# One mutation at a time: a nanobody against a putative nucleotide hydrolase

The target is putative 2'-deoxynucleoside 5'-phosphate N-hydrolase 1, from Bacteria candidate phyla; the chain shown may be one domain of it.

Target sequence: MKIYFAGSITGGRADQGLYLQIIEVLNHYGEVLTEHIGDSLLGDGGEESDVFSIFNRDVGWLESSDMVVAEVTQVSMGVGYELGIAEKLGKKVICLYRPQEKRISAMVLGNKAFTVLPYETIQDLQIIFEKELS

Starting nanobody sequence: QVQLVESGGGLVQAGGSLRLSCAASGYKGTFAYMGWYRQAPGKERELVAGIGGSDGTTYYADSVKGRFTISRDNAKNTVYLQMNSLKPEDTAVYYCAAVESKGSIRFYWGQGTQVTVSS

Structure prediction before any mutation:
């Protein structure tokens, strides 16, 4: 199973440690495709990637995936766009958020095509993924 | 075959210091990410600290910020964790992790090293 993981890069990777933990748990269920792990030498060795190459790679990963897991606590235009593509492609979409945020977009919370779930701990994610990905 | 070998664990008094090392062998190139996880008895494994390969971006769990310092030597494929001002709550098995990102994400794990902090 191929899982596309989406999360915000806003604020200089403020959530990188959290995303790494989510990705580690997801790896028990399948191959994870994401731009969020270690930013040098990602991919097959392009020394510099232009925005067109980045876009096409990420959309290609999303298209090839069996499902999408998104962390939506941080506002991200890129995540919103990826969720829109995932819905139109008919992918299974799980959106995760931390309840301390009071303003998760209605475009996510109100979208019946997505499974939108709160979490606080990695143990919560283990329970969620066992229920939703098994 | 990739192998991760931790060293530097042991018994230390509260307030003391330890330095963990983890050397990776059998890998050509630089891991995208290297880090330290820990697991205390009856608890889930948690990420303690991590460091990116090229940009050196670091992550620290809130419980260790200001006390622990992660560093890496890319030429040796080795990651270090300097642990200062140790507390009994830091008692755990510490695991080295290395993350490869060549299309899909792959984690490699060490065997773990015991750290025990007595009061």
């Amino acid at each position: 199973m191929k899982i596309y993981f989406a999360g915000s890069i806003t604020g200089g990777r403020a959530d990188q440690g959290l995303y790494l933990q989510i990705i580690e748990v997801l790896n028990h269920y399948g191959e994870v495709l994401t731009e969020h792990i270690g930013d040098s030498l990602l991919g097959d060795g392009g020394e510099e990637s232009d925005v067109f190459s980045i876009f096409n790679r990420d959309v290609g990963w999303l298209e090839s995936s069996d499902m999408v897991v998104a962390e939506v606590t941080q506002v991200s235009m890129g995540v919103g766009y990826e969720l829109g593509i995932a819905e139109k492609l008919g992918k299974k979409v799980i959106c995760l958020y931390r309840p301390q945020e009071k303003r998760i977009s209605a475009m996510v919370l109100g979208n019946k095509a997505f499974t939108v779930l709160p979490y606080e701990t990695i143990q919560d994610l283990q329970i969620i993924f066992e229920k939703e990905l098994s | 075959q990739v192998q991760l070998v931790e060293s530097g664990g042991g018994l230390v008094q509260a307030g003391g210091s330890l330095r963990l090392s983890c050397a990776a062998s059998g890998y050509k190139g630089t891991f995208a990410y290297m880090g330290w996880y820990r697991q205390a008895p009856g608890k889930e494994r948690e990420l303690v600290a991590g460091i990116g390969g090229s940009d050196g971006t670091t992550y620290y769990a809130d419980s260790v910020k200001g006390r622990f310092t992660i560093s890496r030597d890319n030429a040796k494929n080795t990651v270090y964790l300097q642990m200062n001002s140790l507390k009994p709550e830091d008692t755990a098995v510490y695991y080295c992790a290395a993350v490869e990102s060549k299309g899909s994400i792959r984690f490699y794990w060490g065997q773990g090293t015991q750290v025990t902090v007595s009061s």

Nothing here was tested at the bench: the structures and the effects on binding all come from a model's predictions. Residues are numbered sequentially along each chain.

## Gly52 to Trp

Is Gly52 to Trp a gain-of-affinity substitution? Gly52 sits in CDR2 of the starting nanobody, which is the first current lead.

Result: No, it is predicted to reduce affinity, and the current lead stays. Gly52 has no lasting contact with the target. Trp52 lies against target Arg13 and Gln16, and binder Ser54 now rests on target Asp39. A likely reason is that the bulky ring finds mostly polar, charged company here, which repays its size poorly.

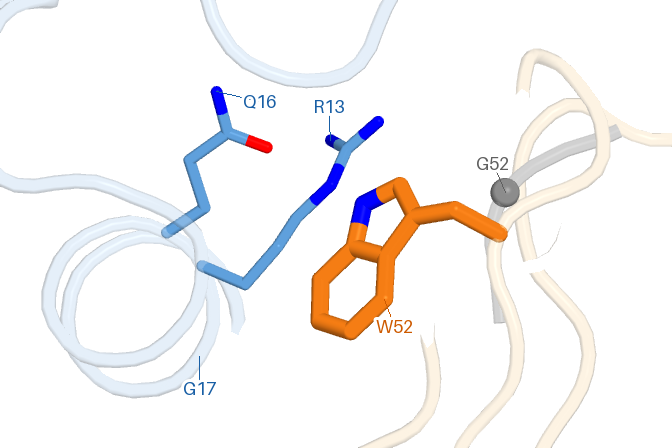
Close-up of Gly52 to Trp, with the old side chain in gray, the new one in orange and target residues Arg13, Gln16 and Gly17 in blue. The close-ups each come from a single predicted structure, whose polar contacts are dashed; the text follows the consensus of the predictions, so the two can differ.

## Ile105 to Met

Rate Ile105 to Met: helps, hurts, or neutral? Ile105 is in CDR3.

Result: Hurts, by prediction, so the current lead is unchanged. Ile105 nestles among target Ile23, Val32, Thr34 and Ile37, and its backbone hydrogen-bonds with the backbone of Val32. The model cannot place the Met105 variant reliably, so its contacts can't be read. Met is also hydrophobic, so greasiness alone does not seem to be enough; the compact, branched shape of Ile may suit this pocket better.

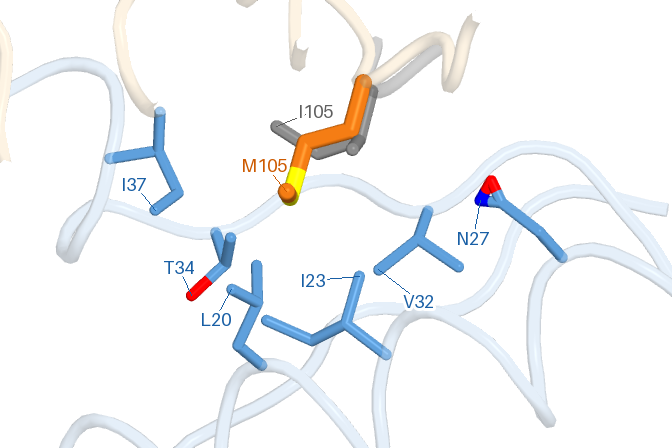
Close-up of Ile105 to Met, with target residues Leu20, Ile23, Asn27, Val32, Thr34 and Ile37.

## Ala32 to Leu

I'd be very thankful if you could tell me whether the Ala32 to Leu variant loses or gains affinity relative to the current lead. Ala32 is in CDR1.

Result: It loses affinity, according to the model, and is not carried forward. Ala32 makes only light contact with target Ile37, Gly38 and Leu42. Leu32, though larger and greasier, holds no lasting contact at all, and binder Ile105 loses its hold on Ile37. The extra bulk probably disturbs the neighboring packing without earning any of its own.

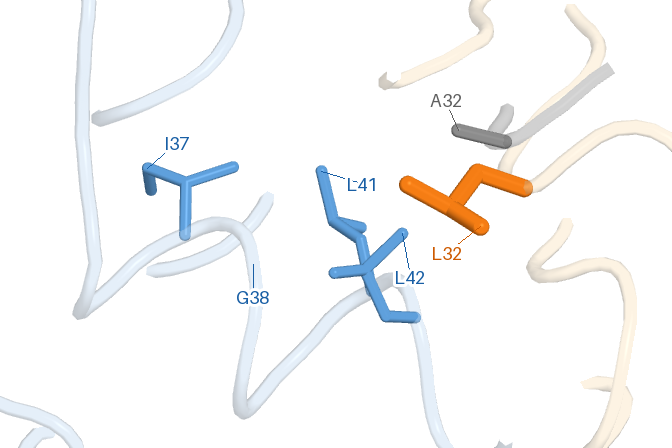
Close-up of Ala32 to Leu, with target residues Ile37, Gly38, Leu41 and Leu42.

## Gly53 to Arg

True or false: compared with the current lead, Gly53 to Arg changes binding to the target very little. Gly53 is in CDR2, beside the Gly52 seen earlier.

Result: False; binding is predicted to improve, and this design becomes the current lead. Gly53 has no lasting contact with the target, whereas Arg53 forms a salt bridge with target Asp39. Opposite charges attract, so a positive side chain facing this acidic residue is a plausible source of the gain.

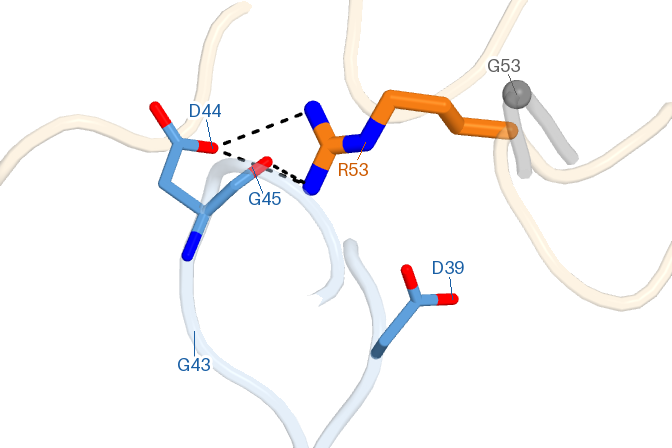
Close-up of Gly53 to Arg, with target residues Asp39, Gly43, Asp44 and Gly45.

## Gly52 to Trp, now beside Arg53

Would you expect Gly52 to Trp to help this binder engage the target, now that Arg53 is in place?

Result: No, it should hinder engagement, and the predicted loss is large; the current lead keeps Gly52. Trp52 reaches target Arg13, Gln16 and Leu20, and binder Asp55 gains a salt bridge with Arg13. In exchange, binder Leu47 loses its contact with Leu20, and Ser54 its hydrogen bond to Asp39. The large ring seems to displace useful neighbors, a cost its new contacts apparently do not cover.

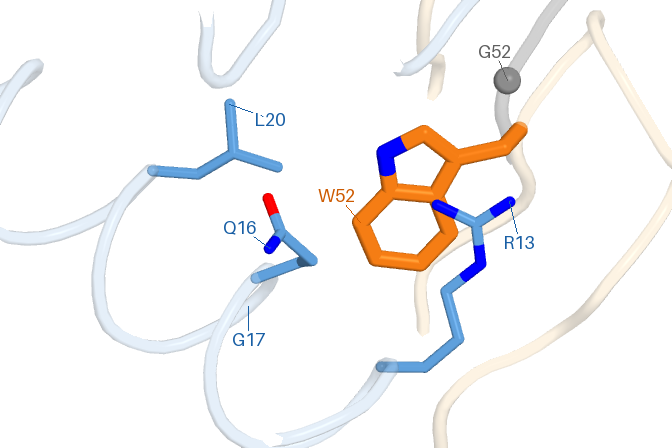
Close-up of Gly52 to Trp in the Arg53 design, with target residues Arg13, Gln16, Gly17 and Leu20.

## Thr30 to Ile

Say we engineered Thr30 to Ile into the binder. Gain, loss, or no real change in binding? Thr30 is in CDR1.

Result: No real change is predicted, and the current lead stays as it is. Neither Thr30 nor Ile30 has a lasting contact with the target. Swapping a polar side chain for a greasy one probably matters little where the target is out of reach.

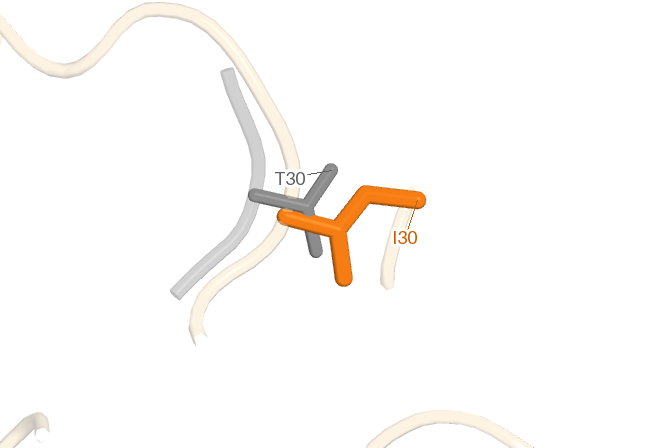
Close-up of Thr30 to Ile, where no target residue is close enough to be drawn.

## Tyr33 to Val

Is Tyr33 to Val a gain-of-affinity substitution? Tyr33 is in CDR1, and in the current lead it rests on target Gln16 and Leu20.

Result: Yes, affinity is predicted to improve, and Val33 joins Arg53 in the new current lead. This is surprising on contacts alone: Val33 only grazes target Leu20, Ile37 and Gly38, and binder Ser54 loses its hydrogen bond to Asp39. On the other side, binder Phe107 now also packs against Ile23. Perhaps a smaller side chain at 33 lets its neighbors settle better.

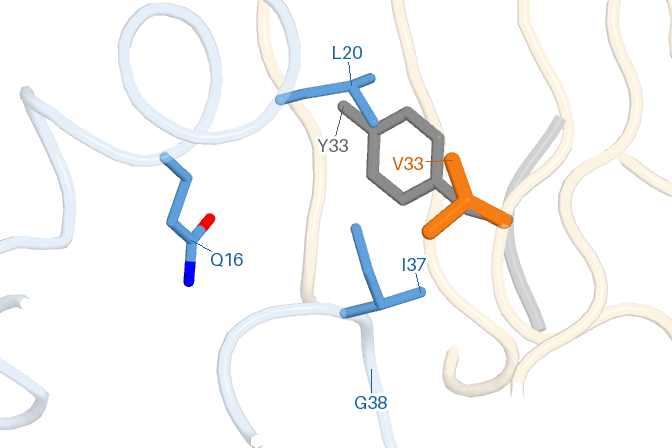
Close-up of Tyr33 to Val, with target residues Gln16, Leu20, Ile37 and Gly38.

## Ala32 to Tyr

Rate Ala32 to Tyr: helps, hurts, or neutral? This is the CDR1 position where Leu was tried earlier.

Result: Hurts, and badly, by prediction; the current lead keeps Ala32. Ala32 lightly touches target Ile37 and Gly38. Tyr32 lies against Asp39 instead, while three CDR3 residues, Val99, Ser101 and Ile105, all lose contact with Ile37. As with Leu, the likely trouble is size: a big side chain here appears to cost CDR3 its grip on Ile37.

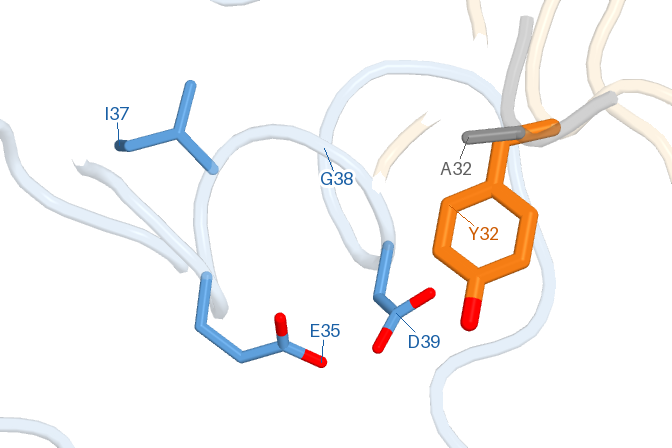
Close-up of Ala32 to Tyr, with target residues Glu35, Ile37, Gly38 and Asp39.

## Lys102 to Tyr

I'd be very thankful if you could tell me whether the Lys102 to Tyr variant loses or gains affinity relative to the current lead. Lys102 is in CDR3.

Result: It loses affinity, the model predicts, and is set aside. Neither Lys102 nor Tyr102 has a lasting contact with the target, and binder Arg53 even gains a salt bridge with target Asp44. The contacts therefore do not explain the loss.

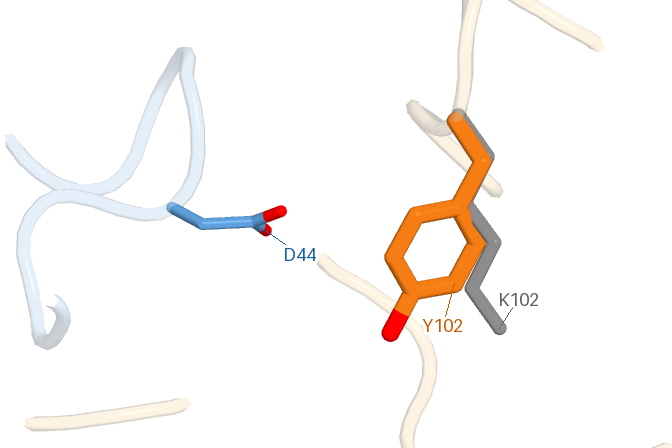
Close-up of Lys102 to Tyr, with target residue Asp44.

## Val33 to Phe

True or false: compared with the current lead, Val33 to Phe changes binding to the target very little. The mutation puts an aromatic ring back at this CDR1 position.

Result: False; binding is predicted to deteriorate, and Val33 stays in the current lead. Val33 brushes target Leu20, Ile37 and Gly38. Phe33 packs firmly on Leu20, and binder Arg53 gains a salt bridge with Asp44, yet the design still falls behind. Since Tyr was also less favored than Val here, bulk at 33 may cost more than its contacts return.

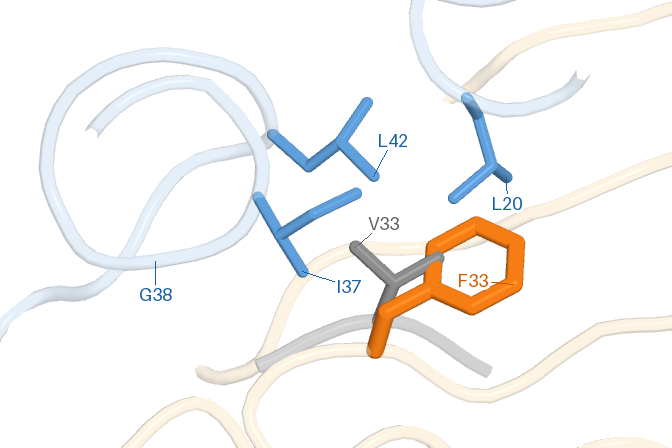
Close-up of Val33 to Phe, with target residues Leu20, Ile37, Gly38 and Leu42.

## Ser104 to Val

Would you expect Ser104 to Val to help this binder engage the target? Ser104 is in CDR3.

Result: No, engagement seems unaffected in the model, and the current lead keeps Ser104. Ser104 hydrogen-bonds to target Glu31 and rests against it. Val104 cannot make that bond through its side chain, but it packs on both Glu31 and Leu33, and binder Ser54 regains a hydrogen bond to Asp39. The lost polar contact and the new ones may roughly cancel.

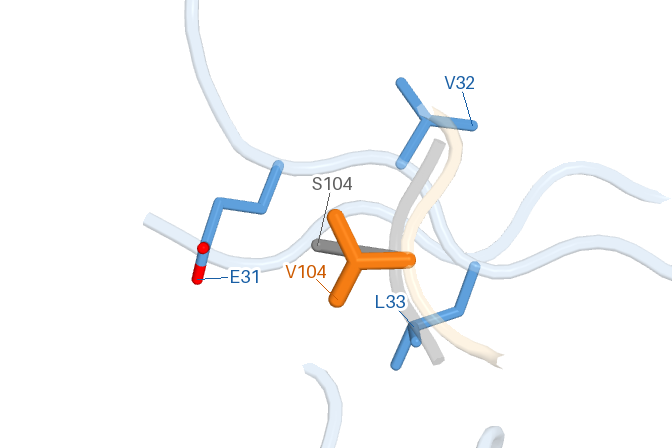
Close-up of Ser104 to Val, with target residues Glu31, Val32 and Leu33.

## Arg53 to Tyr

Say we engineered Arg53 to Tyr into the binder. Gain, loss, or no real change in binding? Arg53 is the CDR2 residue adopted earlier.

Result: A large loss is predicted, so Arg53 remains in the current lead. In this lead's model, Arg53 touches target Asp39, Leu42 and Gly43 only lightly. The Tyr53 variant has no trustworthy placement, so its contacts are unknown. Tyr lacks the positive charge that suits the acidic Asp39, which may be part of the reason.

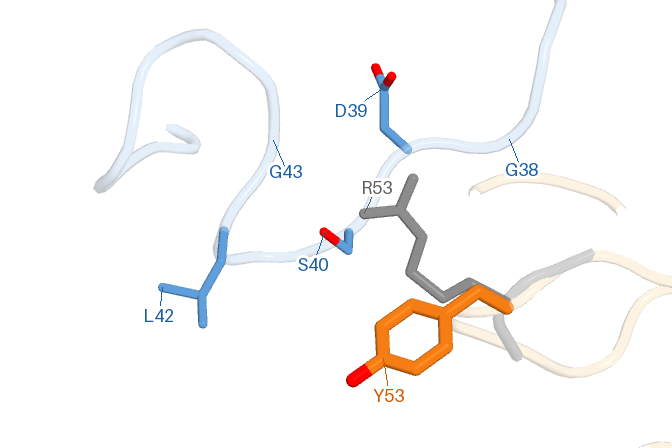
Close-up of Arg53 to Tyr, the variant laid onto the earlier design's pose, with target residues Gly38, Asp39, Ser40, Leu42 and Gly43.

## Gly103 to Arg

Is Gly103 to Arg a gain-of-affinity substitution? Gly103 is in CDR3, lightly touching target Val32, Leu33 and Trp61.

Result: No, it is predicted to reduce affinity, and the current lead stands. Arg103 still only skims Leu33 and Trp61. Binder Ser54 gains contact with target Gly43, but Val99 loses its packing on Ile37. A long, charged side chain seems to gain little in this spot, and it finds no salt bridge.

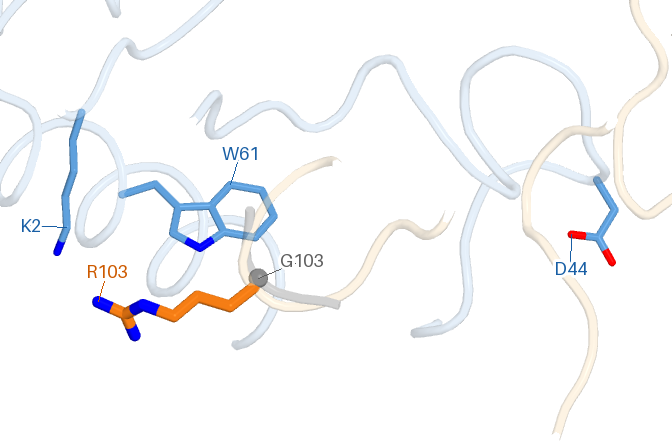
Close-up of Gly103 to Arg, with target residues Lys2, Asp44 and Trp61.

## Phe107 to Asn

Rate Phe107 to Asn: helps, hurts, or neutral? Phe107 is in CDR3.

Result: Hurts, with a large predicted loss, and the current lead keeps Phe107. Phe107 packs on target Leu20, Ile23 and Glu24. The model gives no dependable position for the Asn107 variant. Asn is small and polar, so it is poorly suited to replace an aromatic ring against Leu20 and Ile23.

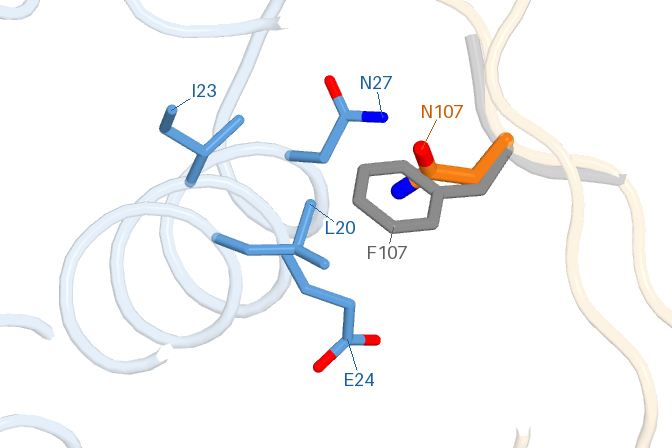
Close-up of Phe107 to Asn, the variant laid onto the earlier design's pose, with target residues Leu20, Ile23, Glu24 and Asn27.

## Gly52 to Trp, now with Arg53 and Val33

I'd be very thankful if you could tell me whether the Gly52 to Trp variant loses or gains affinity relative to the current lead, which now carries both Arg53 and Val33.

Result: It gains affinity, by prediction, and becomes the new current lead. Trp52 packs on target Gln16 and Leu20, where Gly52 had no lasting contact, and the side chain of binder Ser101 hydrogen-bonds to the backbone of target Gly38. The same mutation lost when Tyr33 was present. Tyr33 also used Gln16 and Leu20, so replacing it with the smaller Val may have made room for the Trp ring.

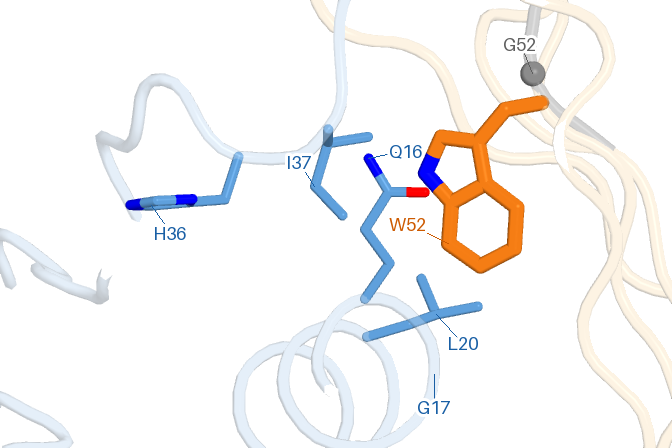
Close-up of Gly52 to Trp in the design with Arg53 and Val33, with target residues Gln16, Gly17, Leu20, His36 and Ile37.

## Trp52 to Ile

True or false: compared with the current lead, Trp52 to Ile changes binding to the target very little. This keeps a hydrophobic residue at the CDR2 position but removes the ring.

Result: False; binding is predicted to deteriorate, and Trp52 stays. Trp52 packs on target Gln16 and Leu20, while Ile52 merely grazes Gln16. The hydrogen bond from Ser101 to the Gly38 backbone also disappears, though binder Glu44 gains contact with Gln126. Ile is probably too small to cover the surface that Trp does.

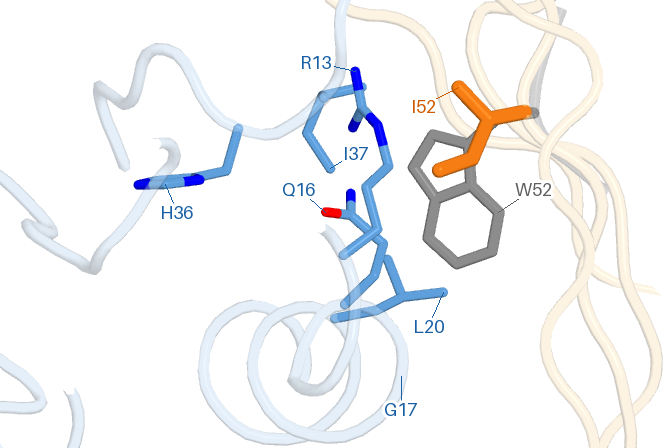
Close-up of Trp52 to Ile, with target residues Arg13, Gln16, Gly17, Leu20, His36 and Ile37.

## The final design

The overall best is the nanobody with Val33, Trp52 and Arg53, predicted to bind far better than the start.

Final nanobody sequence: QVQLVESGGGLVQAGGSLRLSCAASGYKGTFAVMGWYRQAPGKERELVAGIWRSDGTTYYADSVKGRFTISRDNAKNTVYLQMNSLKPEDTAVYYCAAVESKGSIRFYWGQGTQVTVSS

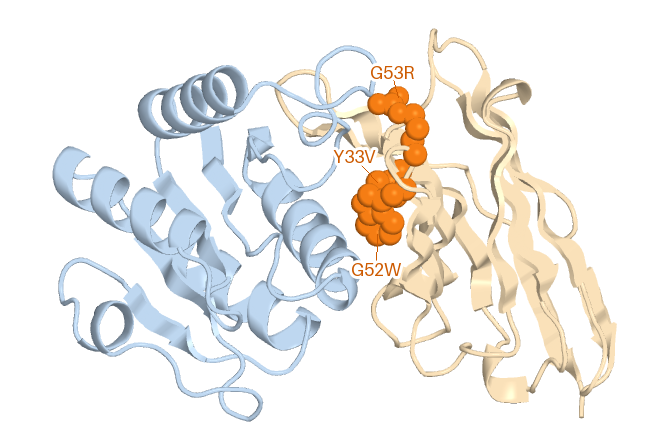
The whole final complex, with the target in pale blue, the binder in pale orange and the side chains that differ from the start as orange spheres.

## What this target wants from a binder

The predictions favor a hydrophobic CDR3 core. Ile105 fits among target Ile23, Val32, Thr34 and Ile37, and Met is less favored there. Phe107 covers Leu20, Ile23 and Glu24, and polar Asn does much worse.

In CDR2, they favor Arg at 53, near acidic Asp39; both Gly and Tyr fare worse. Trp at 52 suits Gln16 and Leu20, but only once Val replaces Tyr at 33. These two positions are best chosen together, and Ile does not stand in for Trp.

In CDR1, small is favored: Ala at 32, where Leu and Tyr both hurt, and Val at 33 over Tyr or Phe. Avoid bulk that might disturb the CDR3 contacts with Ile37. In CDR3, Gly103 is better left alone than changed to Arg, and Lys102 better kept than changed to Tyr, though the reason there is unclear.

Some positions look tolerant: Ser or Val at 104, and Thr or Ile at 30, score no real difference in prediction. Leu47, Tyr59, Val99 and Trp109 also touch the target in the final model, but no mutation tested them, so their importance remains open.